# A minibinder against a DUF2442 protein, substitution by substitution

The starting design was a 90-residue minibinder that laid two helices against a DUF2442 domain-containing protein from Bacteroidota. All structures and binding effects described here were computed, not measured.

Target sequence: MNLSIVSAKYVAPLKVELHFNDDTVKTIDVGTFIRNHPHPQYNSYLNESKFKKFKIEFGNIVWGKNWDLIFPIDKLYAGVCC

Starting design: QHYNYRIEIEPSKSPHAHFAINLGESANNAYEKLNPDENGKAAVDVKDAIKSLRRLAEAIEKNIKKYEPEDQKLLKKIKDQLLEVAAELQ

Modelled complex:
């Protein structure tokens, strides 16, 4: 079955809970990814208000109109960002 | 129809290679969804795959100036491949 994220929820500082189309639920620590890979593209997402504006597009979670943060769905399914 | 293109991601020791890896692997995941699964059904149609590939290429275009020249070369190679695949599917 091809994986898809059907919904996402902010559950803790810079962490999102992902619900996959097979009913698997995973919590992803995006904050640790950003702190381990500091970059002008990502750093503003340490701001909670901006971080919470993620969307589901084409079955994956994305941040920003330019998709500044996006992760391979198979990594997210394994519970990691990379 | 069997879709077997893969975005090639050159190895890099740059601490900023993560964007290129994430985009290239996300593109390969999106492209694989065009192939039928064990039940004979593809998860996306070709138009949605084209849109996804073009959005990934746009993500590179809008962010590439934030990277050093060596990282820009890696990202440009991935962007070119995304647009080539999208054009071939069209």

The binder's helix 1 ran from target H37 and Y42, past target P72, to the target's N-terminus. Helix 2 crossed target F58 and W67 and ended beside target H39 and Q41. Each variant was compared with its parent, the best design up to that point. Substitutions always refer to the binder, and target residues are labelled as such.

## Helix 2 and the aromatic patch

L56W enlarged a helix 2 leucine that rested on target W67. The short version for L56W: likely worse binding, by prediction. The tryptophan met the same residue and found no new partner, so its bulk may have been hard to accommodate.

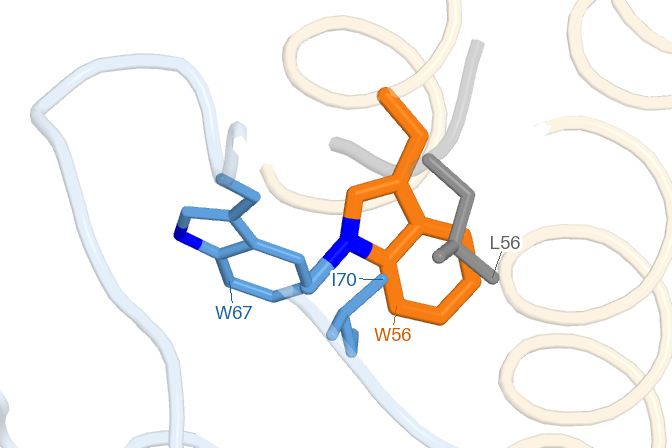
L56W beside target W67 and I70, with the old side chain in gray, the new one in orange and target residues in blue. In every panel, a dashed line is a polar contact in that particular model; the description keeps to bonds found in a majority of the models.

S52A and R55K changed a serine against target F58 and an arginine that lay on target W67 and hydrogen-bonded to the target K65 backbone. The substitutions were predicted to be neutral for affinity and were not kept. Both new residues made the same contacts, as might be expected of conservative swaps.

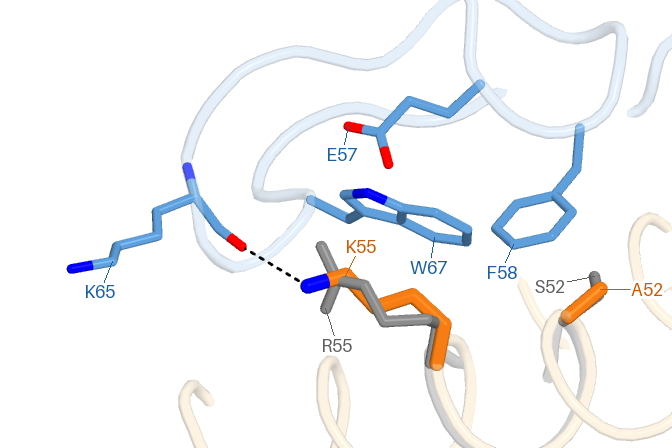
S52A and R55K with target E57, F58, K65 and W67.

S52F put an aromatic ring in place of that serine, whose only partner was target F58. Engineered into the parent, it tightened predicted binding and was carried forward. The phenylalanine reached target F58, W67 and I70, probably burying hydrophobic surface that serine was too small to cover.

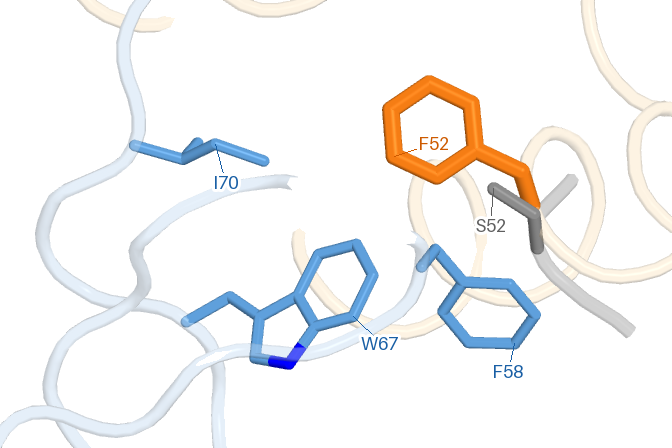
S52F with target F58, W67 and I70.

## Around the target's H39 loop

F19Q in helix 1 and K66L in helix 2 replaced two residues touching target Q41, the lysine also bonding through its backbone to target H39. With these substitutions, the complex was predicted to form less readily. Q19 hydrogen-bonded to target Y42 and L66 added target P40, but binder N22 and N29 lost hydrogen bonds to target I70 and D74. Those losses may explain the decline, though neither substitution can be singled out.

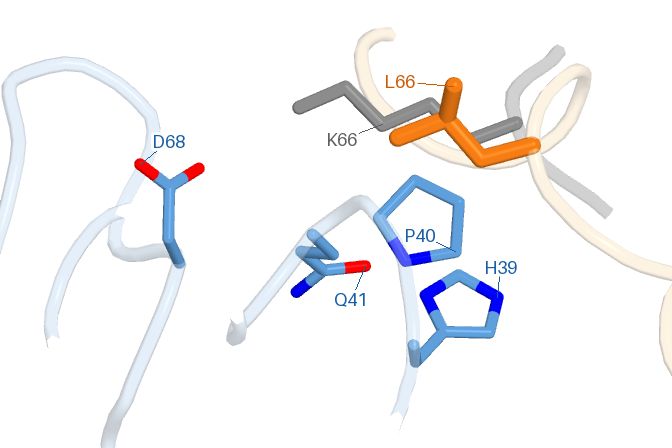
K66L with target H39, P40, Q41 and D68.

L23I altered a helix 1 leucine that grazed target I70, while Y67H replaced a loop tyrosine that lay against target H39 and Q41 and hydrogen-bonded to the latter. The short version for this pair: better predicted binding, and a new parent. I23 remained peripheral, whereas H67 hydrogen-bonded to both target residues. Histidine's two ring nitrogens plausibly suit this polar spot, but the substitutions were not tested separately.

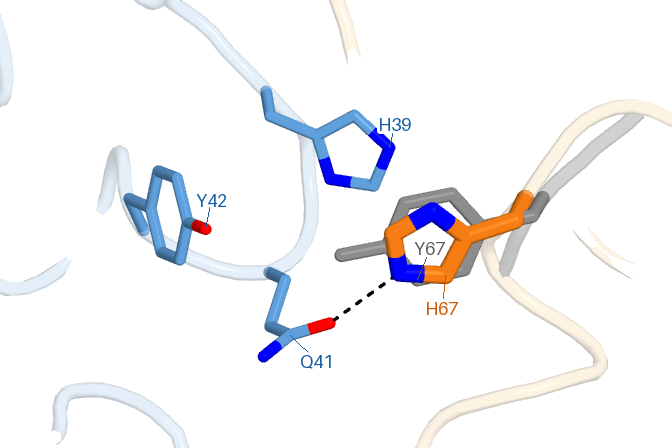
Y67H with target H39, Q41 and Y42.

H18I and F19V changed neighbors in helix 1. The histidine sat among target F33, H37 and Y42, hydrogen-bonding to the last, and the phenylalanine touched target Q41. The substitutions left computed affinity about the same, and the parent stayed. I18 retained target F33 and H37 while V19 took over target Y42, so nonpolar packing may have offset the missing hydrogen bond.

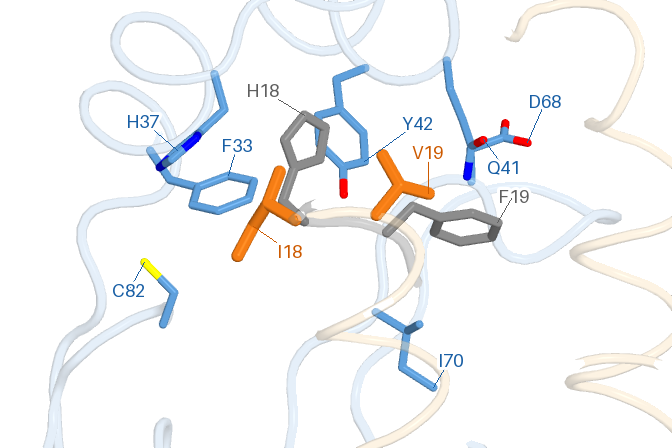
H18I and F19V with nearby target residues, including F33, H37, Q41 and Y42.

## Polar contacts and packing along both helices

K33L and N63M removed two polar side chains. K33, in helix 1, had hydrogen-bonded to target N2 and the target L3 backbone, and N63, in helix 2, to target D68 and the target N66 backbone. Built into the parent, the pair loosened predicted binding greatly. L33 scarcely reached the target, and M63 made contact without hydrogen bonds. Polar target groups were probably left unsatisfied, although each site's share of the cost is unknown.

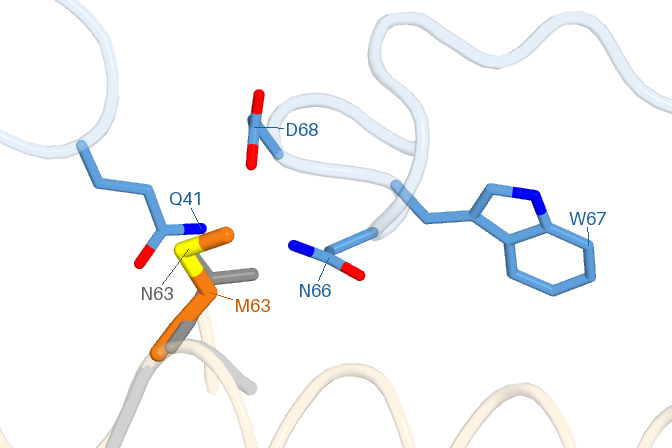
N63M with target Q41, N66, W67 and D68.

F52L and R55K changed the ring spanning target F58, W67 and I70 and the arginine beside target K65 and W67. After these substitutions, the complex was expected to form about as readily, and neither was kept. L52 gave up target I70 but held both aromatic partners, and K55 preserved the backbone hydrogen bond while adding target F58. Leucine apparently covered enough of the patch in this pairing.

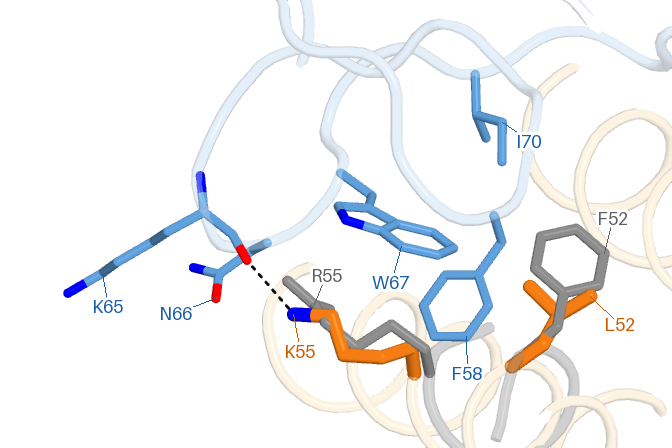
F52L and R55K with target F58, K65, N66, W67 and I70.

H18E and F19D put acids in place of the histidine against target F33, H37 and Y42 and the phenylalanine against target Q41. The short version: likely no change in modelled binding, so the parent stood. E18 hydrogen-bonded to target H37, while D19 bonded to target Q41 and, through its backbone, target Y42. New polar contacts seem to have compensated for lost ring packing.

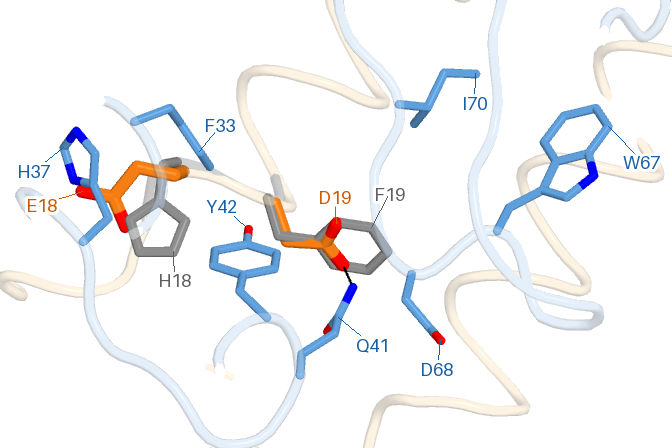
H18E and F19D with nearby target residues, including F33, H37, Q41 and Y42.

N22E replaced a helix 1 asparagine that hydrogen-bonded to the target I70 backbone and touched target P72, while F52A removed the ring on the aromatic patch. Together they sharply reduced predicted affinity. E22 lay along target I70, F71 and P72 without the hydrogen bond, and A52 reached only target F58. Alanine had earlier behaved like serine, so F52A plausibly surrendered the phenylalanine's gain, and the glutamate may have added to the loss.

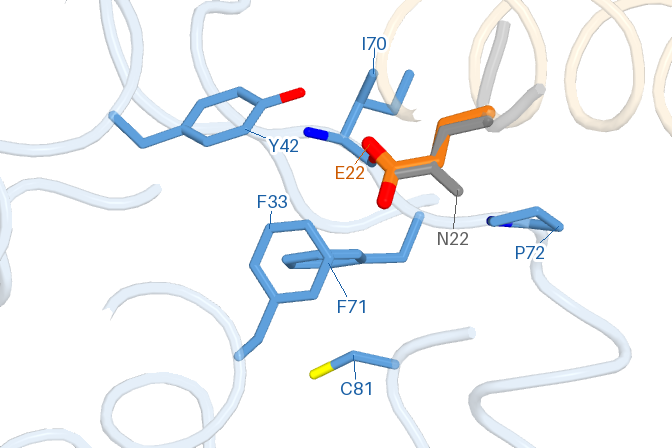
N22E with nearby target residues, including I70, F71 and P72.

## Beside target F58

A30Y placed a large ring at a helix 1 position with no consistent target contact. Introduced into the parent, it weakened predicted binding severely. The tyrosine only brushed target F58, the binder shifted, and hydrogen bonds from H18 to target Y42 and from N29 to target D74 disappeared. The ring seemingly could not fit these surroundings without disturbing the helix's placement.

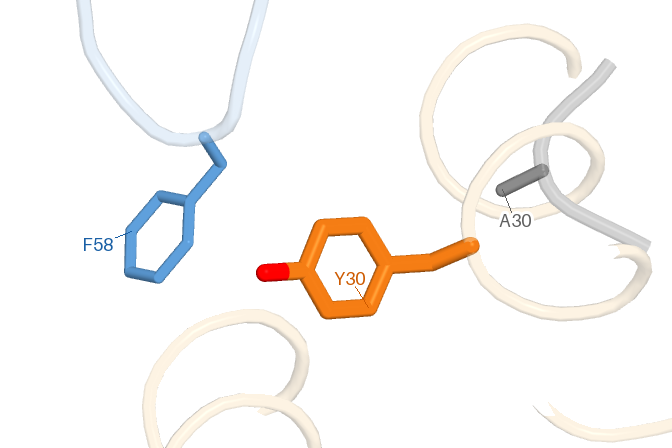
A30Y with target F58.

K51L swapped a helix 2 lysine that leaned on target F58. Upon this substitution, the modelled complex formed about as readily, and the lysine was retained. Leucine made the same contact, suggesting that a hydrocarbon surface mattered more here than charge.

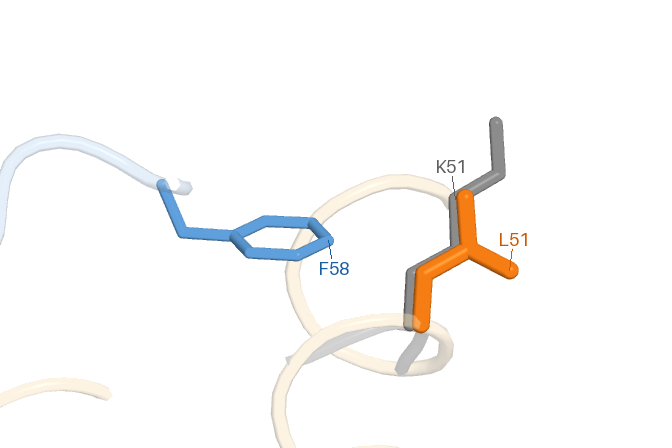
K51L with target F58.

## Facing target Q41 and N66

A59N and K62Y changed a helix 2 alanine that skimmed target N66 and W67 and a lysine resting on target N66. The short version for these two: binding was predicted to worsen. N59 gained hydrogen bonds to target Q41 and the target W67 backbone, and Y62 kept the lysine's partner. However, H18 and N22 lost their hydrogen bonds to the target, so the local gains may have come at helix 1's expense.

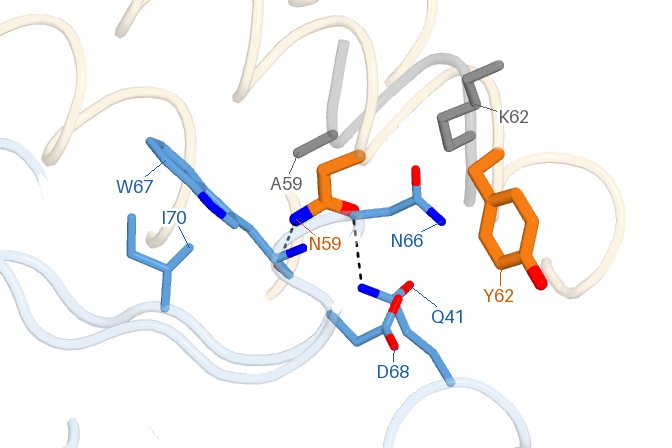
A59N and K62Y with target Q41, N66, W67, D68 and I70.

H18I and F19Q again replaced the histidine bonded to target Y42 and the phenylalanine on target Q41. These substitutions lowered computed affinity. I18 nestled against target F33, H37, Y42 and C82, and Q19 hydrogen-bonded to target Q41. Since H18I had been tolerated alongside F19V, the comparison points to glutamine. The contacts do not explain why, as N22 lost its hydrogen bond in both variants.

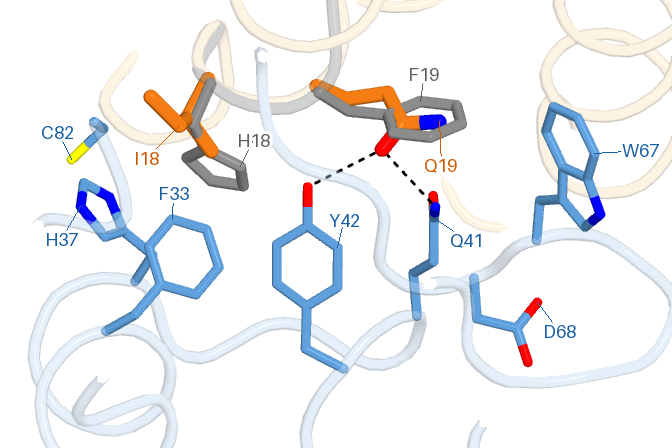
H18I and F19Q with nearby target residues, including F33, H37, Q41, Y42 and C82.

## The rim of the aromatic patch

A30Y and Y31L changed adjacent helix 1 residues, neither in steady contact with the target. Engineered into the parent, they tightened predicted binding, and both were carried forward. Y30 now settled against target F58 with the other contacts intact, while L31 stayed off the interface. A30Y alone had fared badly in the same parent, so Y31L made the difference, perhaps because a smaller neighbor let the binder accommodate the new ring. Y31L was not tested alone.

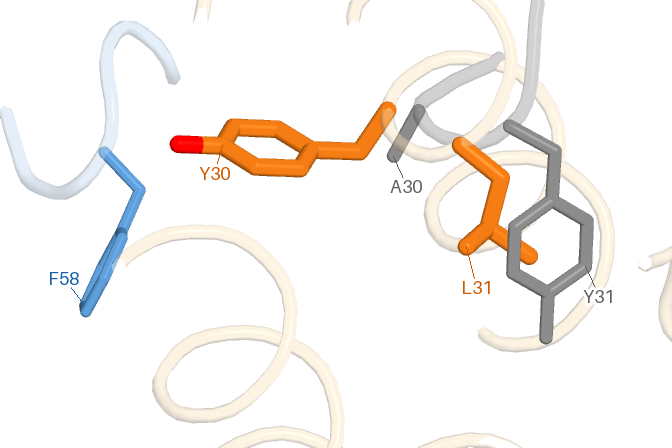
A30Y and Y31L with target F58.

L56Y and K62N replaced the helix 2 leucine on target W67 and the lysine on target N66. With both in place, the complex was predicted to form less readily. Y56 added target I70 and N62 hydrogen-bonded to target N66, but E25 lost a salt bridge to target K75 and K51 left target F58. Like L56W, this suggests that a large ring suits position 56 poorly, although K62N may have contributed.

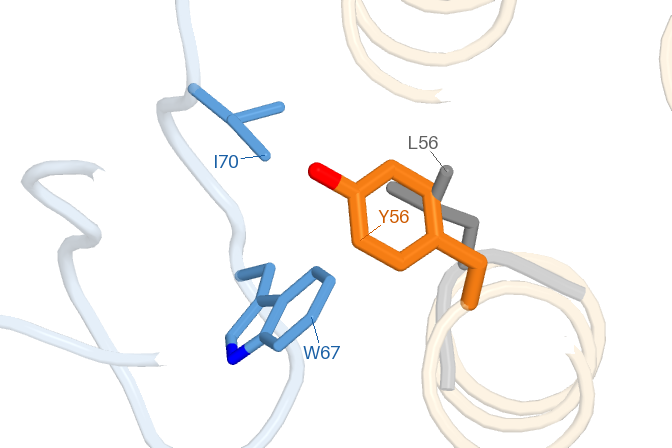
L56Y with target W67 and I70.

## What this target wants from a binder

The best design carried L23I, A30Y, Y31L, S52F and Y67H, and its predicted binding was far better than the starting design's.

Final design: QHYNYRIEIEPSKSPHAHFAINIGESANNYLEKLNPDENGKAAVDVKDAIKFLRRLAEAIEKNIKKHEPEDQKLLKKIKDQLLEVAAELQ

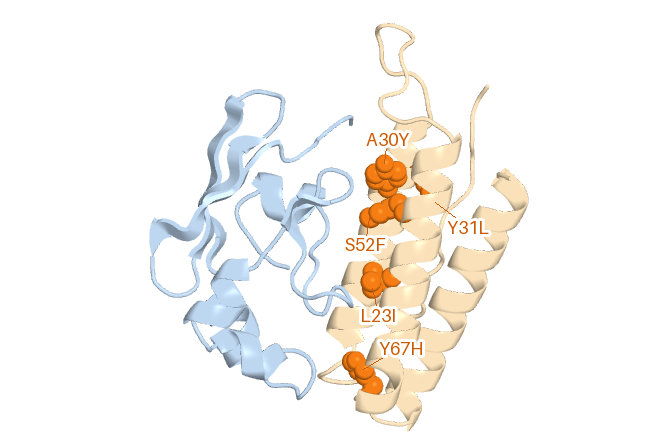
The final complex, with the target in pale blue, the binder in pale orange and side chains that differ from the start as orange spheres.

The predictions favored hydrophobic cover for target F58 and W67. That meant a sizeable nonpolar residue at binder position 52, either phenylalanine or, alongside R55K, leucine. Position 56 did better with leucine than with a large ring, and tyrosine at 30 helped only when accompanied by leucine at 31.

Around that patch, the models favored hydrogen-bonding side chains: N22 for the target I70 backbone, N29 for target D74, K33 for the target's N-terminus and N63 for target D68. H67, which arrived with I23, served target H39 and Q41. Position 51 accepted leucine, position 55 accepted lysine, and positions 18 and 19 tolerated both a nonpolar and an acidic pair.

The predictions argued against glutamine at 19, against making 33 and 63 nonpolar together, and against combining glutamate at 22 with alanine at 52. They also gave reason to distrust a new local contact when it comes with broken polar contacts elsewhere.